Target, a DUF2795 domain-containing protein from Microbacterium: MTTTPLEFAQQYSEGEISRQQLLETLAVYPYAPRERISPPFDDPVMTTPGSFEEIGSALACDFIDDELYDEIADAVREHNGGRLP

Starting minibinder, 93 residues: SRSRMNRRFAQLAERAIPKVSKMISELEKILKEAGKLSKEEIKLVKELLSLAKKIRSVGEKIVKAKSNKEAIKLLYEQYNLVKEAQKVWDKLQ

Structure prediction before any mutation:
Amino acid sequence: MTTTPLEFAQQYSEGEISRQQLLETLAVYPYAPRERISPPFDDPVMTTPGSFEEIGSALACDFIDDELYDEIADAVREHNGGRLP
Amino acid sequence: SRSRMNRRFAQLAERAIPKVSKMISELEKILKEAGKLSKEEIKLVKELLSLAKKIRSVGEKIVKAKSNKEAIKLLYEQYNLVKEAQKVWDKLQ
């Protein structure tokens, strides 16, 4: 059972880990591939646990701001050959 | 921040609960006409109904969650139930 990107962002938002600790952890995180939920179960918006989509969820829920989101995405691209997973 | 995040998860769950309840009602209606179903179809519809009720129950817990930590744990539990329900649904097609 591995702490997810959304859980790390939640920990950051509560002061449990630092901004730099969050960045370093998420830059090298082994993101899960996205999974699609098909109708009729696609109506609730569900992000794939462990995927990079959870960083978008963290932004939407104000765990991180736009600047931090961009810094995380840049770090992930740098680690992942220029692409977001 | 903690209050804001918890309210957002609760709001999403509140919107989903009526949709899941509608699905539960439709499944119960299908079972009232079980004489038109095969034995296998009855089993699968009952399994899907059970999963839908569990999904709703977890949604109600998300609405009442006291912390973001609790809400996220429940969200993942619900995700797993939704994945199971999708597999049962696929067998009915």

The site has two parts: a long target loop spanning Glu35 to Pro49, which presents Phe41, and a neighbouring, largely helical surface around Leu6, Gln10, Glu54 and Cys61. The binder lays helix 3 across both, with further contacts from its N-terminus and helices 1 and 2. All structures and binding effects here are computed; none is measured.

## Variant 1: p.Tyr76Arg

Binder Tyr76, on helix 3, hydrogen-bonds to target Thr4 and Glu54 and rests against Glu7 and Pro49. With arginine there, the variant is predicted to bind much more weakly than the start, and no reliable complex emerges. Arginine might seem suited to the nearby glutamates, but it probably cannot replace a flat ring that both packs and positions a hydroxyl.

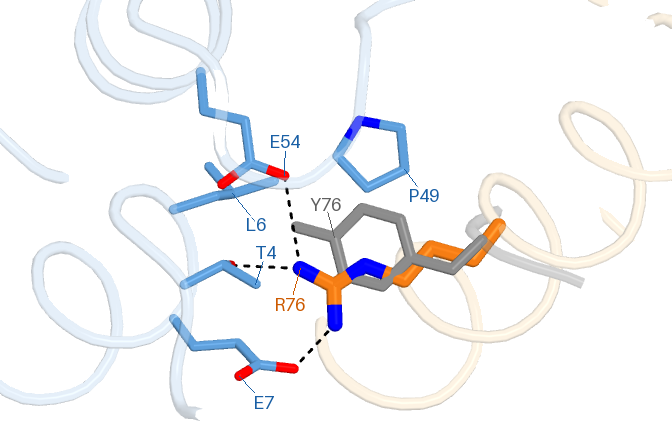
p.Tyr76Arg, with the old side chain gray, the new one orange, and target Thr4, Leu6, Glu7, Pro49 and Glu54 blue. Here and below, any dashes link polar atoms that lie close in one sampled model; some don't hold up in repeat predictions, and the text doesn't count them.

## Variant 2: p.Arg8Asn

On binder helix 1, Arg8 hydrogen-bonds to the backbone of target Ala60 and touches Cys61. Predicted binding is essentially unchanged, so the start remains the running best. Asparagine only grazes Cys61, and binder Met5 loses its contacts too, suggesting that this edge contributes little at this stage.

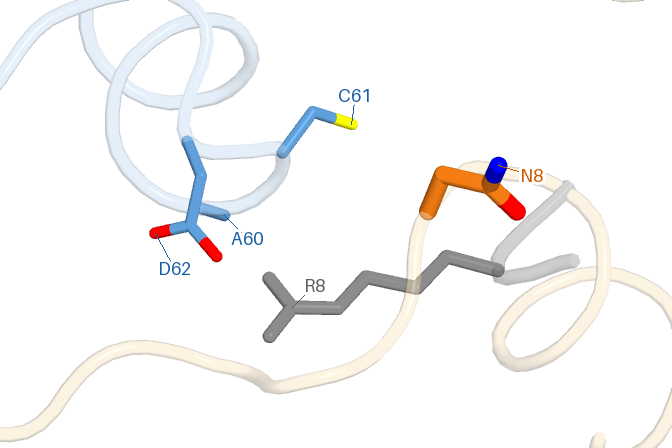
p.Arg8Asn beside target Ala60, Cys61 and Asp62.

## Variant 3: p.Lys69Asn and p.Leu75Phe

Both helix 3 residues make only glancing contact, Lys69 with target Gln10 and Leu75 with target Met46. The pair is predicted to bind more weakly and is dropped. Asn69 finds no lasting partner, Phe75 merely brushes target Val45, Thr47 and Pro49, and binder Tyr76 stops packing against target Glu54. The larger ring may disturb its neighbour, though either mutation could be responsible.

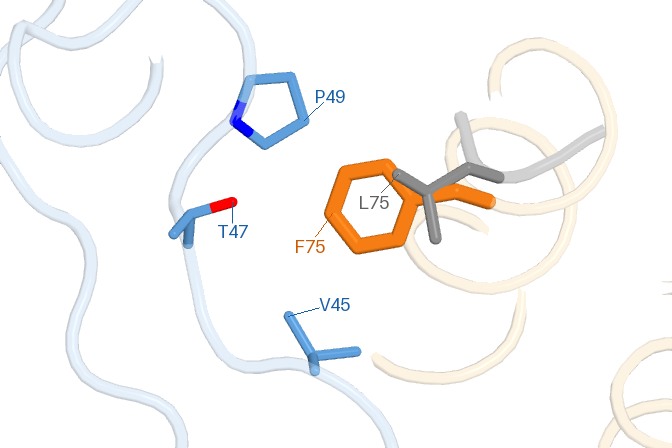
p.Leu75Phe near target Val45, Thr47 and Pro49.

## Variant 4: p.Gln86His

Late in binder helix 3, Gln86 hydrogen-bonds to the backbone of target Ser38 and leans on Phe41. The variant is predicted to bind about as tightly as the running best and is not kept. Histidine lies against target Ile37 and Phe41, perhaps offsetting the loss of that hydrogen bond and of a salt bridge between binder Lys19 and target Asp43.

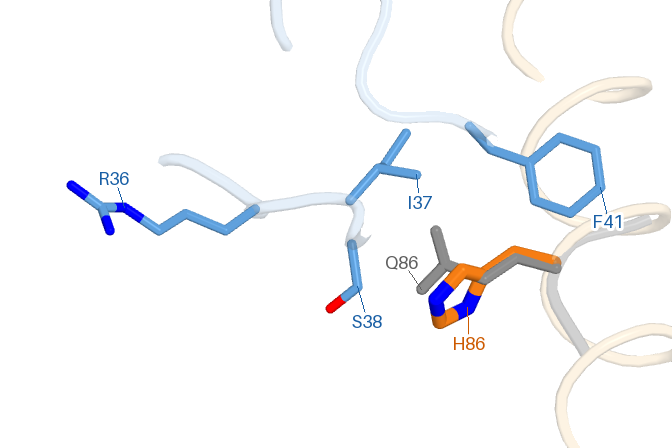
p.Gln86His with target Ile37, Ser38 and Phe41.

## Variant 5: p.Ile72His

Binder Ile72, on helix 3, sits among target Leu6, Glu7, Gln10 and Phe63. The histidine variant is predicted to bind far more weakly, and its placement on the target is uncertain. A polar ring is probably a poor match for the greasy patch formed by Leu6 and Phe63.

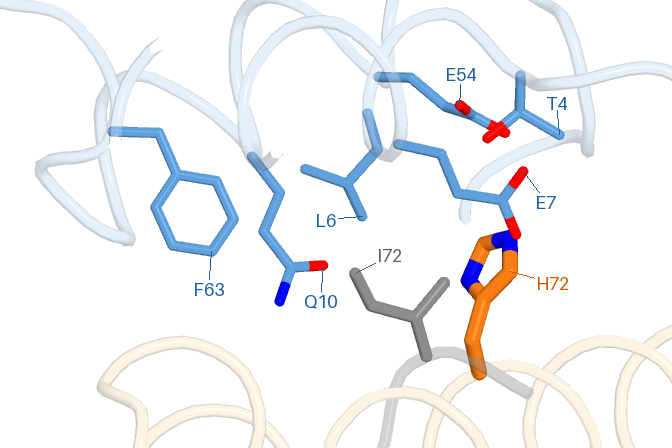
p.Ile72His among target Leu6, Glu7, Gln10 and Phe63.

## Variant 6: p.Leu75Asn and p.Tyr79Val

Binder Leu75 skims target Met46, while Tyr79, one turn along, hydrogen-bonds to target Glu35 and covers Ile37, Thr48 and Pro49. Much weaker binding is predicted, with no dependable arrangement to inspect. Valine probably cannot span the surface the ring covers, and both replacements are poorer helix formers, but their effects cannot be separated.

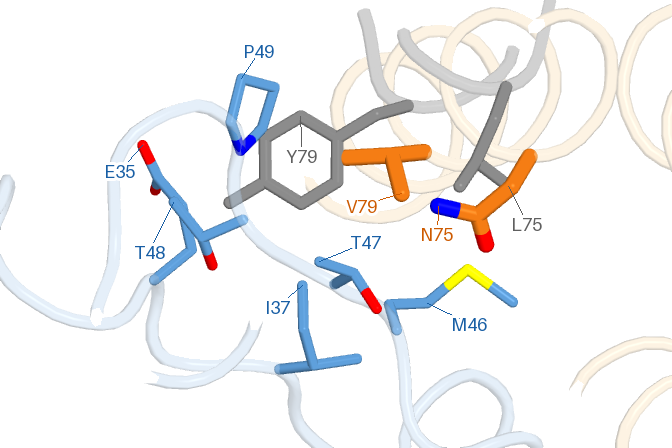
p.Leu75Asn and p.Tyr79Val with target Glu35, Ile37, Met46 and Pro49.

## Variant 7: p.Ile72Met and p.Tyr79Ile

These mutations put hydrophobic side chains at two binder positions: Ile72, against target Leu6 and Phe63, and Tyr79, against target Ile37 and Pro49. The variant is predicted to bind much more weakly and cannot be placed with confidence. Hydrophobicity alone seems insufficient; shape probably matters at one position or both.

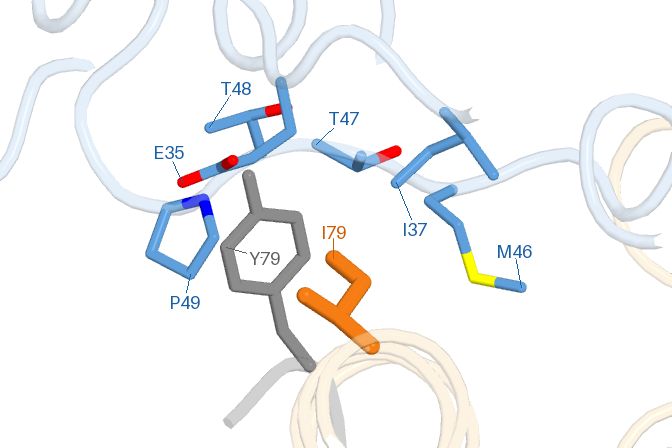
p.Tyr79Ile facing target Glu35, Ile37, Thr48 and Pro49.

## Variant 8: p.Gln78His and p.Tyr79Phe

On helix 3, Gln78 scarcely reaches target Met46, and Tyr79 offers its hydroxyl to target Glu35. This variant is predicted to bind more tightly and becomes the running best. His78 hydrogen-bonds to target Asp43, and Phe79 lies against target Glu35, Met46, Thr48 and Pro49. Contacts near the binder's N-terminus also rearrange. The tyrosine hydroxyl appears dispensable here, and the new bond to the loop may help, though neither mutation is tested alone.

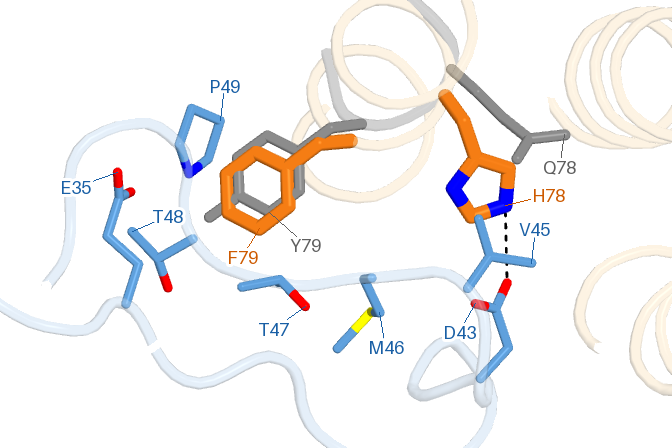
p.Gln78His and p.Tyr79Phe with target Glu35, Asp43, Met46 and Pro49.

## Variant 9: p.Met23Val

Binder Met23, on helix 1, meets Pro40 and Phe41 in the target loop. With valine the design is predicted to bind more tightly, and the mutation is carried forward. Its partners are the same, so the contacts do not explain the gain; possibly a shorter, less flexible side chain costs less to immobilize.

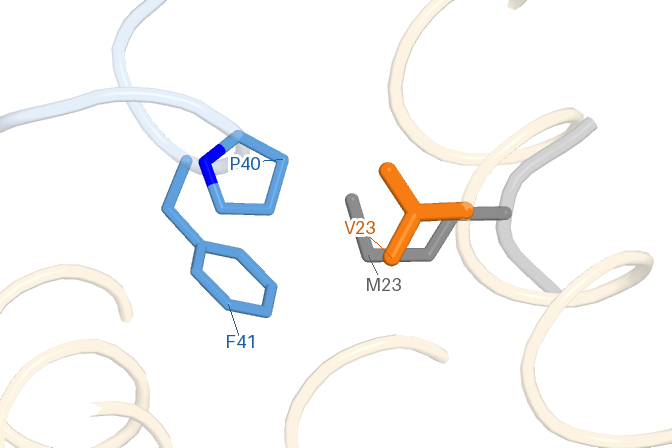
p.Met23Val against target Pro40 and Phe41.

## Variant 10: p.Phe9Met and p.Gly59Leu

In the running best, Phe9 on helix 1 touches target Leu6, Cys61 and Phe63, while Gly59 on helix 2 has no consistent partner. The pair is predicted to bind more tightly, and both mutations are kept. Met9 contacts target Val45, Ser57, Ala60 and Cys61, with a main-chain hydrogen bond to Ala60, and Leu59 also reaches Val45. Binder Arg8 gains a salt bridge to target Asp66, and binder Asn68 a hydrogen bond to target Ser13. Together, the mutations may bury Val45 better and let helix 1 settle differently.

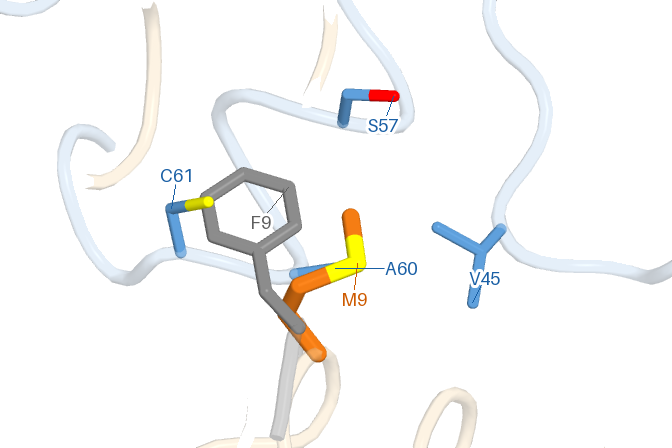
p.Phe9Met with target Val45, Ser57, Ala60 and Cys61, the old binder overlaid on the new pose.

## Variant 11: p.Ala16Arg

Binder Ala16, on helix 1, sits against target Asp43. Despite the complementary charge, the arginine variant is predicted to bind far more weakly. Arg16 hydrogen-bonds to the target backbone at Pro40, Phe41 and Asp42, but binder Arg8 loses its salt bridge and binder Met9 leaves target Val45 and Ser57. Accommodating the long side chain probably shifts helix 1, costing more than the new bonds return.

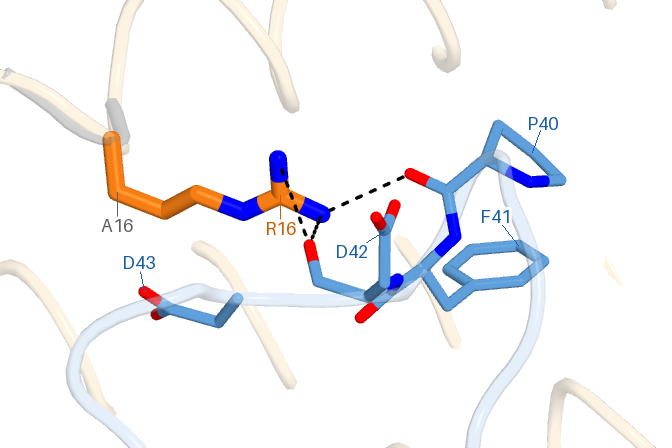
p.Ala16Arg with target Pro40 through Asp43, the old binder overlaid on the new pose.

## Variant 12: p.Lys69Tyr

Binder Lys69 now rests against target Gln10. With tyrosine, predicted binding is much weaker. The ring makes only marginal contact with target Gln10 and Cys61, while binder Arg8 loses target Asp66 and binder Met9 loses target Val45. A rigid ring here may unsettle the way helix 1 docks.

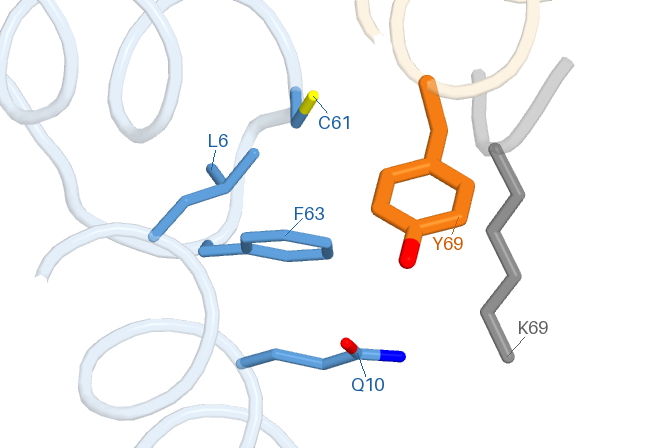
p.Lys69Tyr near target Gln10 and Cys61, the old binder overlaid on the new pose.

## Variant 13: p.Arg7Met and p.Leu12Ser

Binder Arg7, just before helix 1, touches target Cys61, and Leu12, within that helix, touches target Pro44. The variant is predicted to bind about equally well, and the running best stands. Met7 only skims target Ala60 to Asp62, and Ser12 only brushes Pro44 and Val45, so the original contacts are probably peripheral.

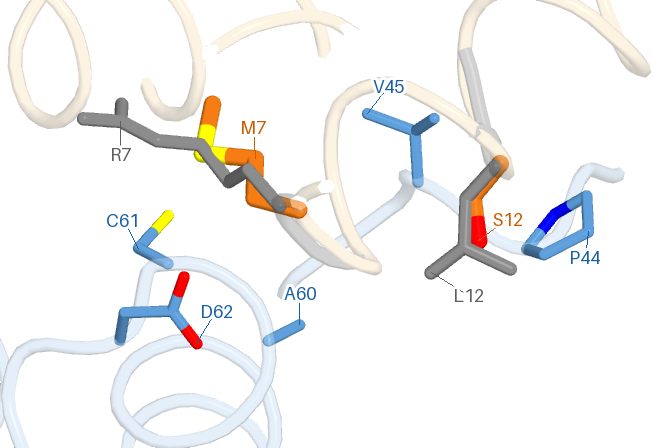
p.Arg7Met and p.Leu12Ser with target Pro44, Val45 and Ala60 through Asp62.

## Variant 14: p.Ala16Lys and p.His78Tyr

Both binder residues meet target Asp43, Ala16 by packing and His78 by a hydrogen bond; His78 also touches target Val45 and Met46. The pair is predicted to bind much more weakly. Tyr78 keeps Asp43 and Met46 but loses Val45, and Lys16 bonds to the backbone of target Asp42. Binder Arg8 and Met9 lose the same contacts as with p.Ala16Arg, which points to crowding at position 16, although tyrosine may contribute.

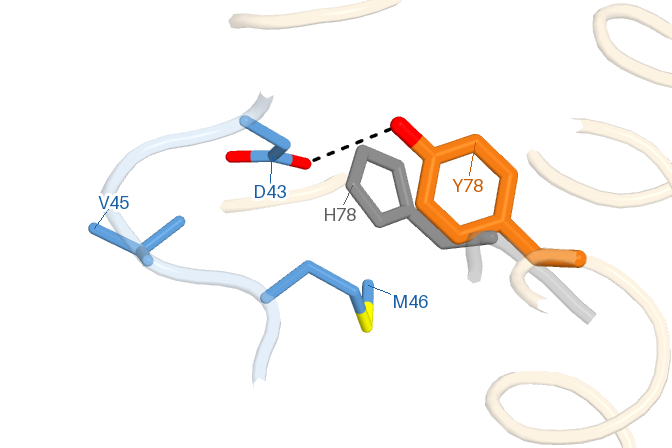
p.His78Tyr beside target Asp43, Val45 and Met46.

## Variant 15: p.Leu75Val and p.Phe79Asp

Binder Leu75 lightly touches target residues including Leu6 and Val45, while Phe79 covers target Glu35, Ile37 and Thr47 to Pro49. The variant is predicted to bind far more weakly, with no trustworthy bound structure. Aspartate removes the ring and would bring a negative charge near Glu35, a plausible cause, though valine's share is unknown.

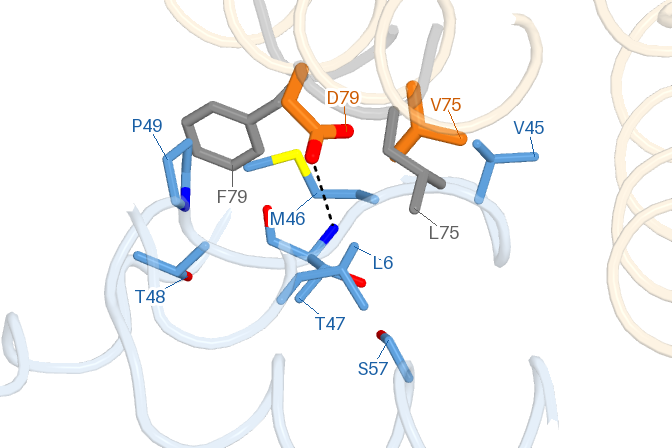
p.Leu75Val and p.Phe79Asp with target Leu6, Val45 through Pro49, and Ser57.

## Variant 16: p.Tyr76Leu and p.Phe79Asn

Two helix 3 rings change together: Tyr76, bonded to target Thr4 and Glu54, and Phe79, lying on the target loop. This variant is predicted to bind much more weakly. Leu76 makes no persistent contact, while Asn79 touches target Met46 and hydrogen-bonds to Thr47. Binder Lys19 gains a salt bridge to target Asp42, but the new polar contacts apparently cannot compensate for the lost rings.

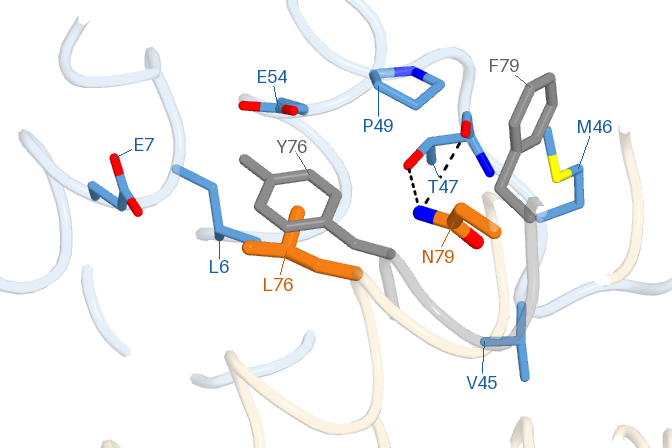
p.Tyr76Leu and p.Phe79Asn with target Met46, Thr47, Pro49 and Glu54.

## The overall best

Variant 10 is the best design, carrying p.Phe9Met, p.Met23Val, p.Gly59Leu, p.Gln78His and p.Tyr79Phe. It is predicted to bind much more tightly than the start, with a confidently modelled interface.

Final sequence: SRSRMNRRMAQLAERAIPKVSKVISELEKILKEAGKLSKEEIKLVKELLSLAKKIRSVLEKIVKAKSNKEAIKLLYEHFNLVKEAQKVWDKLQ

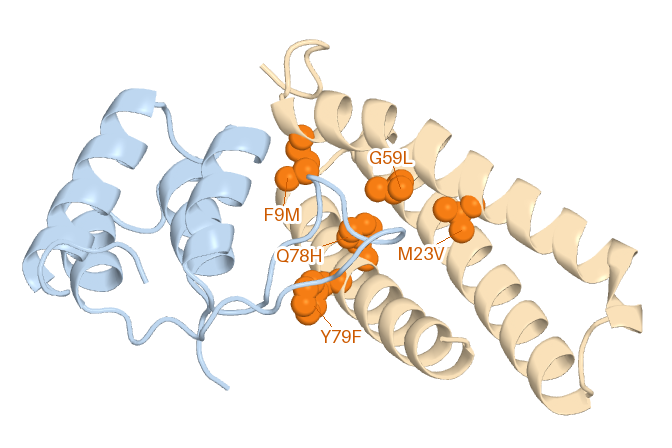
The final complex, with the target pale blue, the binder pale orange and the mutated side chains as orange spheres.

## What this target wants

The predictions favor an interface carried by binder helix 3: isoleucine at 72 against target Leu6 and Phe63, tyrosine at 76 bonding to target Thr4 and Glu54, and an aromatic ring at 79 over target Ile37 and Pro49. The evidence for position 79 comes only from paired mutations.

Around that core, they favor a compact valine at binder position 23, which shares target Phe41 with the untested binder residues Leu48, Ala85 and Trp89. Binder His78 with Phe79 is favored as a pair, as is Met9 with Leu59, adding a hydrogen bond to target Asp43 and hydrophobic cover for target Val45.

Binder positions 7, 12 and 86 tolerate the changes tried, as does 8 before its salt bridge forms. The predictions argue against long basic side chains at 16, tyrosine at 69, histidine at 72 and loss of either ring at 76 or 79. Even beside the target's acidic residues, fit appears to matter more than added positive charge.